The surface this antibody Fv covers is a helix bearing both basic and acidic side chains, together with neighboring strands and loops, on a DUF370 domain-containing protein from Eubacteriales. All structures and binding changes described here are computed, not measured.

Target sequence: MFLHIGGDVVVPIKNVIAIMDLESTTLSKDTRDFLAIAEEEGFIENISDDIPKSFIITEIDKKSKIYLSPISSTTLQKRSGFIDGISNVK

Starting binder: VH: EVQLVESGGGLVQPGGSLRLSCAASGFKSKIAYMNWVRQAPGKGLEWVGQILIFGPRSTTHYAESVKGRFTISRDDSKNSLYLQMNSLKTEDTAVYYCARANYWNPGRFEYWGQGTTVTVSS VL: DIVMTQTPLSLSVTPGQPASISCKSSQSLEDEIAQTKLNWVLQKPGQSPQRLIYEVSNRASGVPDRFSGSGSGTDFTLKISRVEAEDVGVYYCMQGLEGFTFGQGTKLEIK

Predicted complex (target, then binder):
Amino acid sequence: MFLHIGGDVVVPIKNVIAIMDLESTTLSKDTRDFLAIAEEEGFIENISDDIPKSFIITEIDKKSKIYLSPISSTTLQKRSGFIDGISNVK
Amino acid sequence: EVQLVESGGGLVQPGGSLRLSCAASGFKSKIAYMNWVRQAPGKGLEWVGQILIFGPRSTTHYAESVKGRFTISRDDSKNSLYLQMNSLKTEDTAVYYCARANYWNPGRFEYWGQGTTVTVSS
Amino acid sequence: DIVMTQTPLSLSVTPGQPASISCKSSQSLEDEIAQTKLNWVLQKPGQSPQRLIYEVSNRASGVPDRFSGSGSGTDFTLKISRVEAEDVGVYYCMQGLEGFTFGQGTKLEIK
Repeated sequence: MFLHIGGDVVVPIKNVIAIMDLESTTLSKDTRDFLAIAEEEGFIENISDDIPKSFIITEIDKKSKIYLSPISSTTLQKRSGFIDGISNVK
Repeated sequence: EVQLVESGGGLVQPGGSLRLSCAASGFKSKIAYMNWVRQAPGKGLEWVGQILIFGPRSTTHYAESVKGRFTISRDDSKNSLYLQMNSLKTEDTAVYYCARANYWNPGRFEYWGQGTTVTVSS
Repeated sequence: DIVMTQTPLSLSVTPGQPASISCKSSQSLEDEIAQTKLNWVLQKPGQSPQRLIYEVSNRASGVPDRFSGSGSGTDFTLKISRVEAEDVGVYYCMQGLEGFTFGQGTKLEIK
């Protein structure tokens, strides 16, 4: 099963660790610092030209990647069956 | 290794034009705030303007003192930022620095170039 | 237009002694979500500016823990607990609420 996360990008649902809302989570300085470090280390991939609404943490072959998606976290959670941004896939 | 290198400074007459370049290398992210900051001889720092780089999107903001005269642009193929300066005045004489902040901390100017000198004189 | 005022403009310190630099803004630097947009930048002699402190009190990468920032609203302070020879330079506060505006700078010298 694949989750479409915007543009031409799909990810296997089994590789999704978390789906997070950007606006609410980046109120926290710790979240902004986490994302800044991830950006500097090259872990962030921007999916589209639109302002991102969510970020999706994935792990594929023991490599972490964070996607910036223009699709709301609520919509992505509904598509994937996630609860409150926490993966329920084993 | 990350690096910012400015170029294009020189001597220009009042009313003239000049284009500065900032070449970026070694950065893994293509999302950033890029800033121009200047320093007149013997003076402090003055912010000139900013461009948000977000994919092909660009949003610019300028200090009031340069608005309408200066334009920030980018060339993705050369990983470069430009400052087009028109209608130059003697008070635009300064060392011009480019500075990079990541998207998540816009006021954290993490990386700075070495600067390029612009002299506006008759 | 936000005005940033630093005091003192010049400071001479014996190595190992503390230093304190004040920065005052003409209006509150707190944004709509209670984040305070005050930063500090250092320019060593003959060098480009470099990162120091962001969001009042957070040290940028590679900044020693002898540097600390504090304050709120319109009044901010940068402290160096034990000044070292490498700390010589000009310290600027910078507001990031409406564009960016630097203070006049404070020159730190070693006695």

Numbering is sequential along each chain and follows no antibody scheme. Binder residues are marked VH or VL, and unmarked residues belong to the target. The starting binder serves as the first lead.

The variant VH Trp104Met + VL Tyr54Asp is predicted to bind far more weakly. In the current lead, VH Trp104 of CDR-H3 lies against Leu22, Leu35, Ala36, Ile44 and Leu68 and hydrogen-bonds to Glu39, while VL Tyr54 in the framework hydrogen-bonds to Asp33. The variant cannot be placed reliably on the target. Losing the broad indole is a plausible cause, but the two edits cannot be separated.

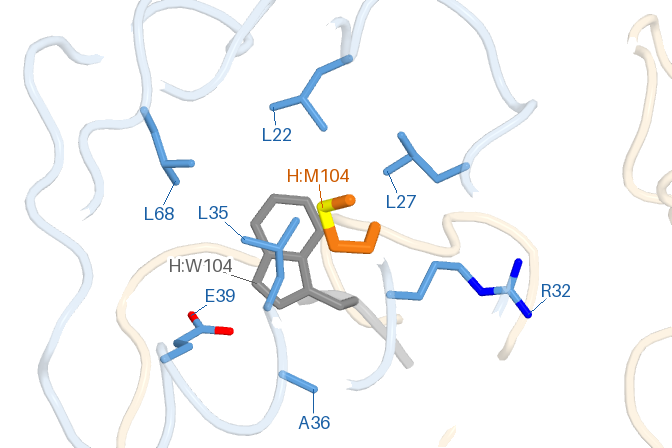
VH Trp104Met near Leu22, Leu35, Glu39 and Leu68, with the old side chain gray, the new one orange and target residues blue. Each close-up shows one of several predicted models, with close polar atoms joined by dashes; the text follows the consensus of the predictions, so the two can differ.

VH Trp104Tyr is predicted to be neutral, so tryptophan stays. Tyrosine keeps much of the hydrophobic contact but gives up Thr26, Leu68 and the hydrogen bond to Glu39. Elsewhere, VL Gln35 gains a hydrogen bond to the Leu27 backbone. A smaller aromatic ring appears adequate for this patch.

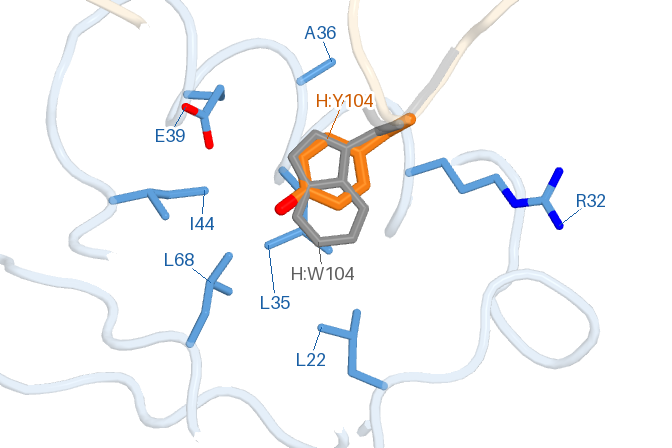
VH Trp104Tyr among Leu22, Leu35, Ala36, Glu39 and Ile44.

The calculation disfavors VH Tyr111Glu. This CDR-H3 tyrosine rests against Glu40 and hydrogen-bonds to it. The variant's geometry is uncertain, but a carboxylate here would probably repel the target's glutamate.

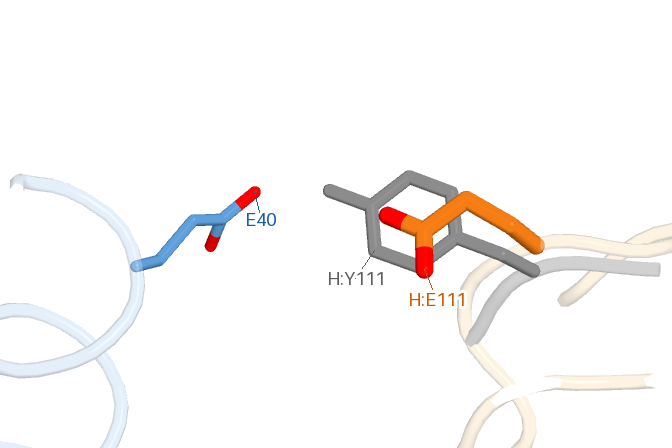
VH Tyr111Glu beside Glu40.

VH Phe54Ile, in CDR-H2, is predicted to be strongly deleterious. The phenyl ring lies against Asn46 and Pro52, and no dependable arrangement emerges with isoleucine. The branched side chain may fit poorly, though the contacts do not establish why.

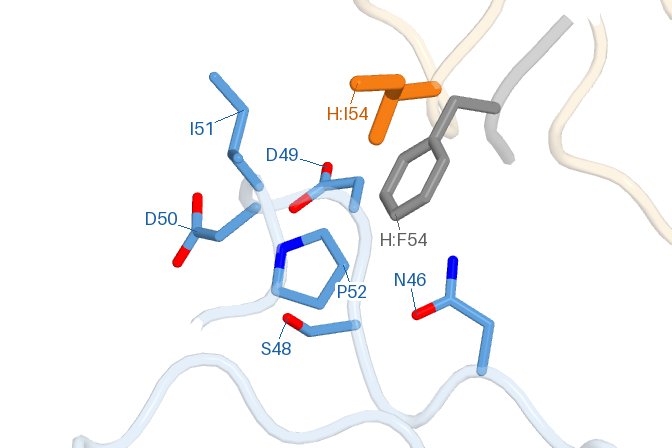
VH Phe54Ile near Asn46, Asp49 and Pro52.

VH Asn102His is predicted to destabilize the complex greatly. The small CDR-H3 amide sits against Ala36 and Glu39 on the helix. The model cannot settle on a binding mode for the variant, perhaps because an imidazole ring needs more room than the helix allows.

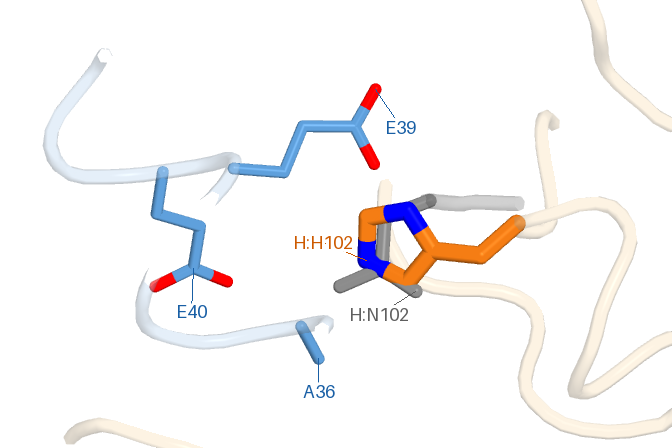
VH Asn102His beside Ala36, Glu39 and Glu40.

With VH Phe54Trp, predicted binding is essentially unchanged. The indole keeps Pro52 but loses Asn46. Elsewhere, VH Arg57 loses its hydrogen bond to the Asp49 backbone and VH Asn102 gains one to Glu39. These shifts may cancel, and the edit is not kept.

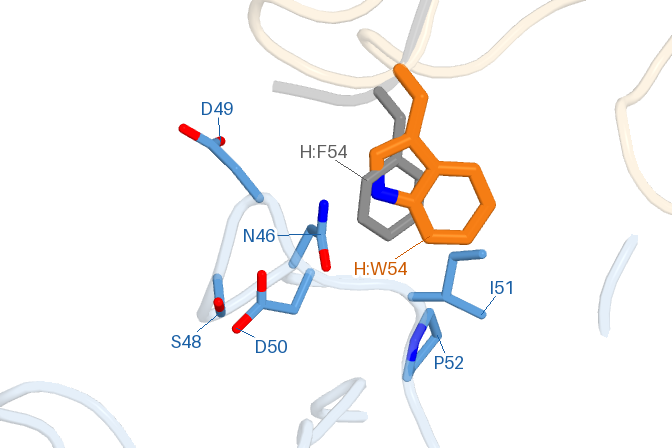
VH Phe54Trp near Asn46, Asp49 and Pro52.

VL Glu55Trp is heavily disfavored by the calculation. In the current lead, this CDR-L2 glutamate forms a salt bridge with Arg32. The variant has no trustworthy placement, and both the lost charge and the added bulk could contribute.

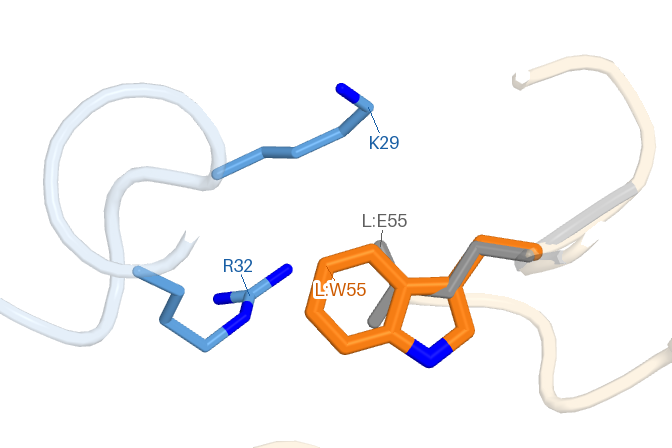
VL Glu55Trp laid onto the earlier pose, near Lys29 and Arg32.

VH Tyr111Asn is predicted to be neutral and is not adopted. Asparagine makes no consistent target contact, so the tyrosine's interaction with Glu40 seems dispensable. The earlier glutamate penalty therefore more likely reflects the added charge than the missing ring.

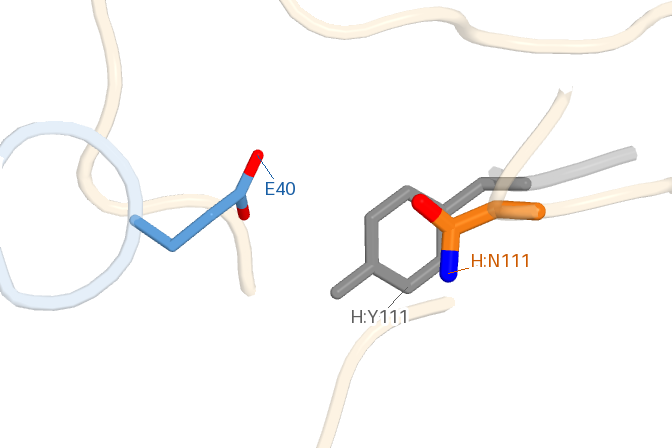
VH Tyr111Asn beside Glu40.

VH Asn105Tyr is predicted to bind much more tightly and becomes the current lead. The CDR-H3 asparagine only grazes Arg32, Asp33 and Ala36, whereas tyrosine lies against Arg32 and Ala36 and hydrogen-bonds to Asp33. VH Trp104 also gains a hydrogen bond to the Leu35 backbone, while VL Tyr54 loses its bond to Asp33. The likely explanation is that the ring fills an underused space along the helix while bringing a hydroxyl within reach of a carboxylate.

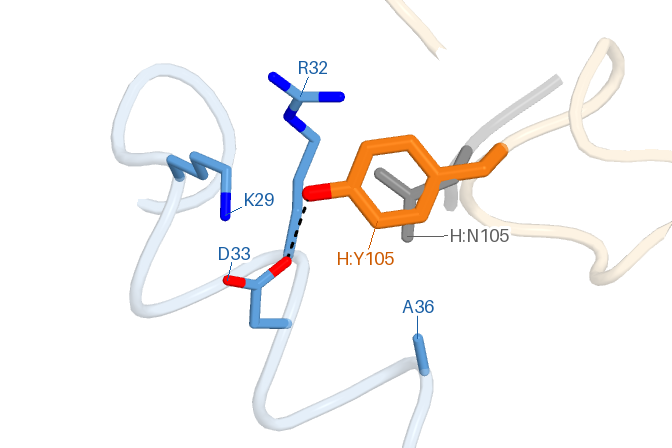
VH Asn105Tyr alongside Lys29, Arg32, Asp33 and Ala36.

VH Ser29Arg, in CDR-H1, is predicted to be strongly deleterious. Both side chains touch Glu39, but arginine forms no salt bridge with it. Meanwhile VH Lys28 loses its salt bridge to Glu41, and VH Phe54 loses contact with Leu68. The long side chain may disturb its neighbors, so a nearby opposite charge is no guarantee of a gain.

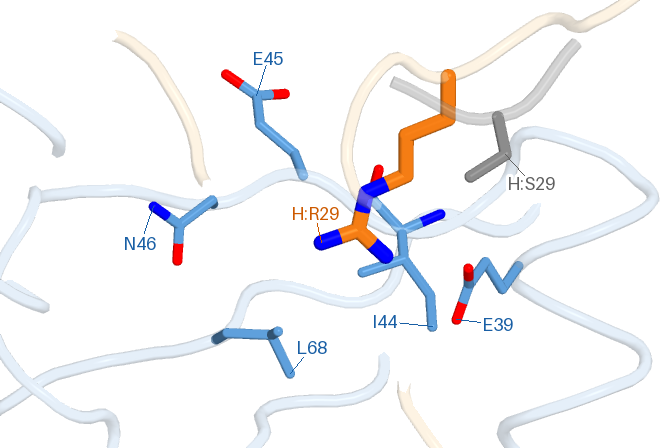
VH Ser29Arg near Glu39, Ile44 and Asn46.

VH Phe54Thr leaves predicted binding about where it is, and phenylalanine is retained. The ring contacts Asn46, Pro52 and Leu68 in the current lead, while threonine merely brushes Asn46. The VH Arg57 bond to Asp49 and the VL Glu55 bridge to Arg32 also disappear. An aromatic ring is evidently not required in this lead, and the contacts do not explain why isoleucine fares so much worse in the starting binder.

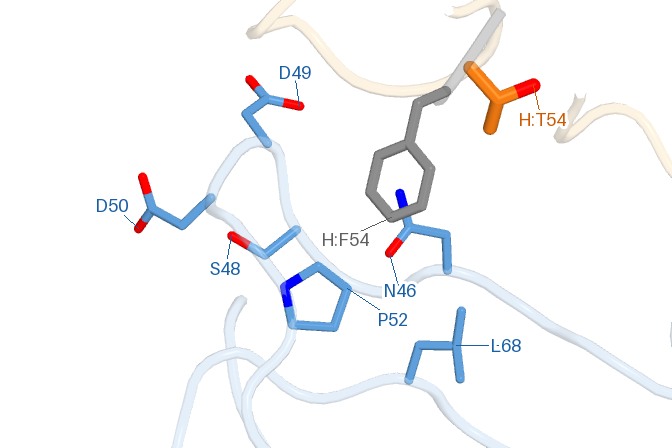
VH Phe54Thr near Asn46, Pro52 and Leu68.

VH Lys28Thr + VL Gln35Tyr is predicted to bind more weakly. In CDR-H1, threonine trades the salt bridge with Glu41 for a hydrogen bond to the Glu40 backbone. In CDR-L1, tyrosine keeps contact with Arg32, reaches Thr26 and bonds to the Leu27 backbone, while VL Ile33 loses Leu27. The lost charge pair may outweigh the new contacts, but neither edit is tested alone.

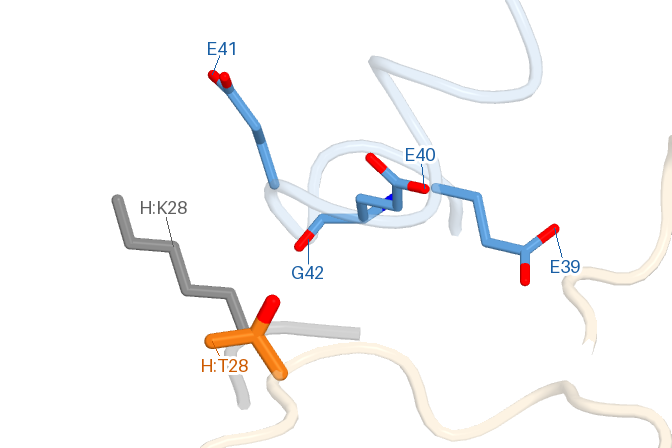
VH Lys28Thr beside Glu39, Glu40, Glu41 and Gly42.

The calculation strongly disfavors VH Ser29Phe + VL Glu55Asp. No reliable complex is obtained. Phenylalanine may crowd the spot where serine meets Glu39, and the shorter aspartate may struggle to reach Arg32. Either or both could be responsible.

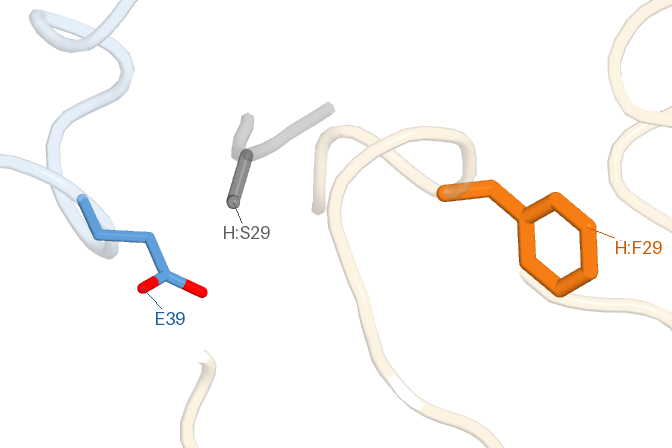
VH Ser29Phe laid onto the earlier pose, beside Glu39.

VH Asn102His, now in the presence of VH Tyr105, is again predicted to bind far more weakly. Here the asparagine touches Ala36 and hydrogen-bonds to its backbone, while the histidine variant's position is unresolved. The same result in two backgrounds suggests a close fit that suits the compact amide.

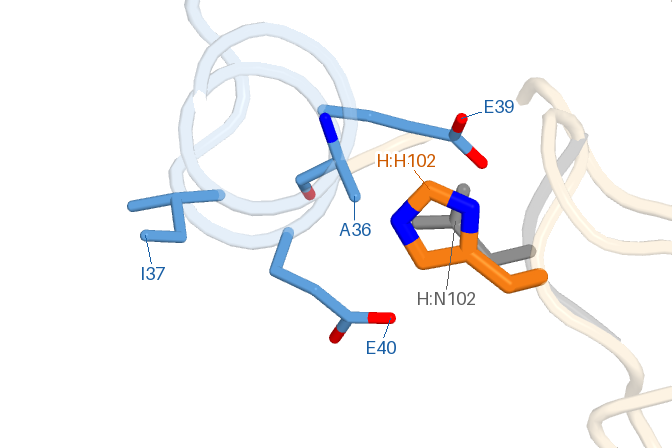
VH Asn102His laid onto the earlier pose, near Ala36, Ile37, Glu39 and Glu40.

VH Asn102His + VH Trp104Met is predicted to destabilize the complex severely. The edits remove the amide bonded to Ala36 and the indole that covers the hydrophobic patch and bonds to Leu35 and Glu39. The new contacts cannot be read with confidence. Because histidine alone is already very costly, this says little about methionine.

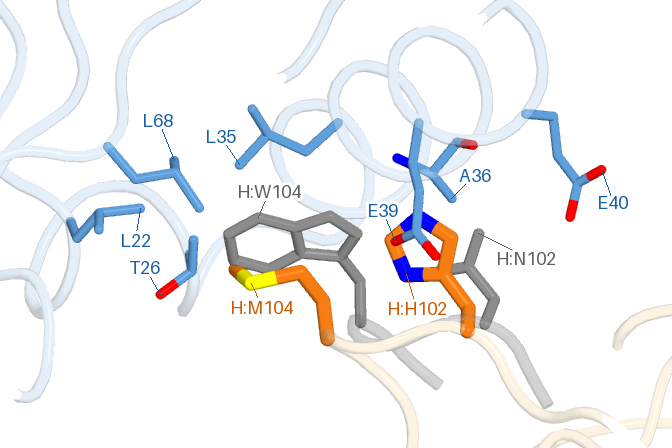
VH Asn102His + VH Trp104Met laid onto the earlier pose, near Leu22, Leu35, Ala36 and Glu39.

VH Pro56Lys is predicted to be beneficial and is carried forward. Both residues touch Asp49 from CDR-H2, but lysine adds a hydrogen bond through its own backbone, and VH Phe54 now reaches Asp49 too. Proline lacks a backbone NH, so the gain may come from supplying that donor. A positive charge should also suit this acidic loop, although no salt bridge appears.

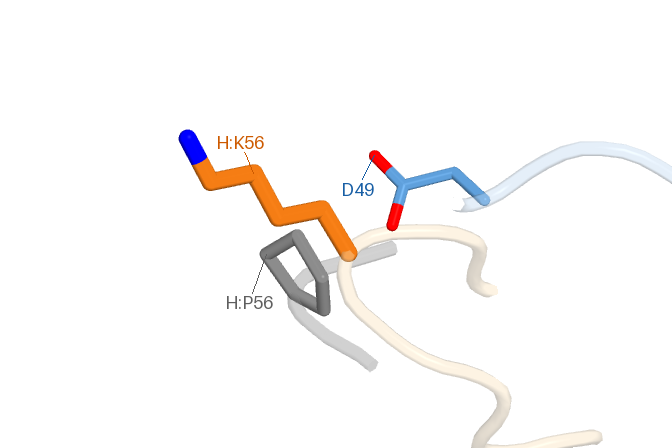
VH Pro56Lys beside Asp49.

VH Ile31Arg + VL Asn58Asp is predicted to stabilize the complex, and both edits join the current lead. In CDR-H1, isoleucine simply touches Glu39, whereas arginine forms a salt bridge with it, lies along Ile44, and hydrogen-bonds to the Ile44 backbone and to Asn46. In CDR-L2, aspartate turns a hydrogen bond with Lys29 into a salt bridge.

Elsewhere, VL Gln35 gains a hydrogen bond to Arg32, CDR-H3 loses backbone bonds to Glu39 and Arg32, and like charges draw close: VH Arg108 to Lys29, and VH Glu110 to Glu40. The new charge pairs plausibly outweigh these costs, but neither edit can be credited individually.

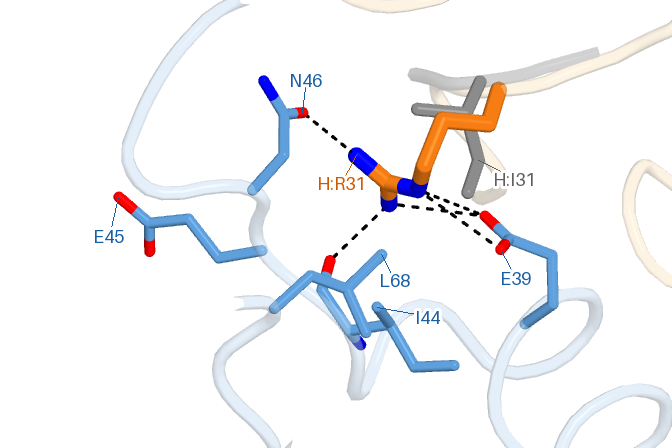
VH Ile31Arg near Glu39, Ile44 and Asn46.

VH Ser29Glu is predicted to bind far more weakly. Glutamate still touches Glu39 but loses the serine's hydrogen bond to it, and VL Lys37 ends up near the like-charged Arg32. Repulsion from Glu39 may contribute, yet arginine is also strongly disfavored here, so excess size is the simpler shared explanation.

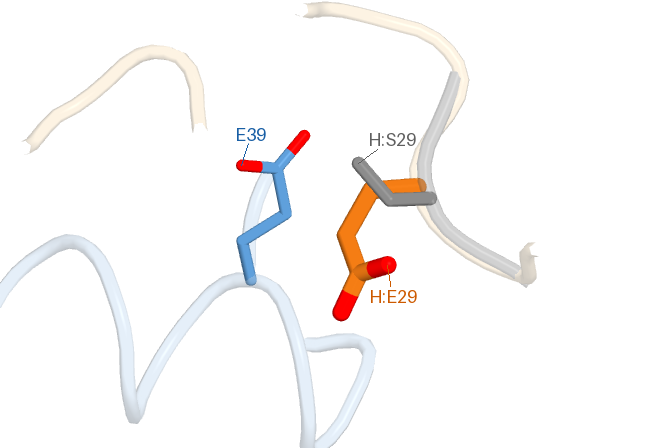
VH Ser29Glu beside Glu39, with the old binder laid onto the new pose.

The best design overall is VH Ile31Arg + VH Pro56Lys + VH Asn105Tyr + VL Asn58Asp. It is predicted to bind much more tightly than the starting binder, and its interface is modelled with confidence.

Final binder: VH: EVQLVESGGGLVQPGGSLRLSCAASGFKSKRAYMNWVRQAPGKGLEWVGQILIFGKRSTTHYAESVKGRFTISRDDSKNSLYLQMNSLKTEDTAVYYCARANYWYPGRFEYWGQGTTVTVSS VL: DIVMTQTPLSLSVTPGQPASISCKSSQSLEDEIAQTKLNWVLQKPGQSPQRLIYEVSDRASGVPDRFSGSGSGTDFTLKISRVEAEDVGVYYCMQGLEGFTFGQGTKLEIK

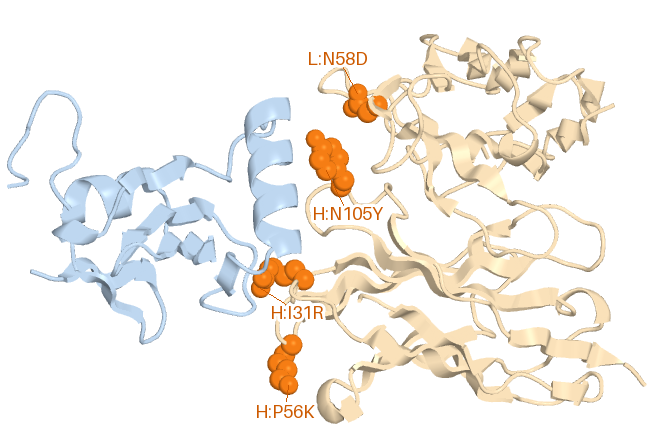
The whole final complex, with the target pale blue, the binder pale orange and the side chains that differ from the start as orange spheres.

Against this target, the predictions favor a CDR-H3 that lays aromatic rings along the helix. VH position 104 suits tryptophan or tyrosine over the hydrophobic patch around Leu22, Leu35 and Ile44. VH position 105 suits tyrosine, which spans Arg32 and Ala36 and bonds to Asp33, and VH position 102 suits a compact asparagine against Ala36.

Around that core, they favor complementary polar groups: VH Arg31 facing Glu39 together with VL Asp58 facing Lys29, VL Glu55 near Arg32, and VH Lys56 offering its backbone to Asp49. VH position 29 is best kept small, as serine. VH position 54 tolerates phenylalanine, tryptophan or threonine in the backgrounds tested, with no simple size rule. The calculations argue against long side chains at VH 29, isoleucine at VH 54, histidine at VH 102, tryptophan at VL 55, and a negative charge at VH 111, where it would face Glu40.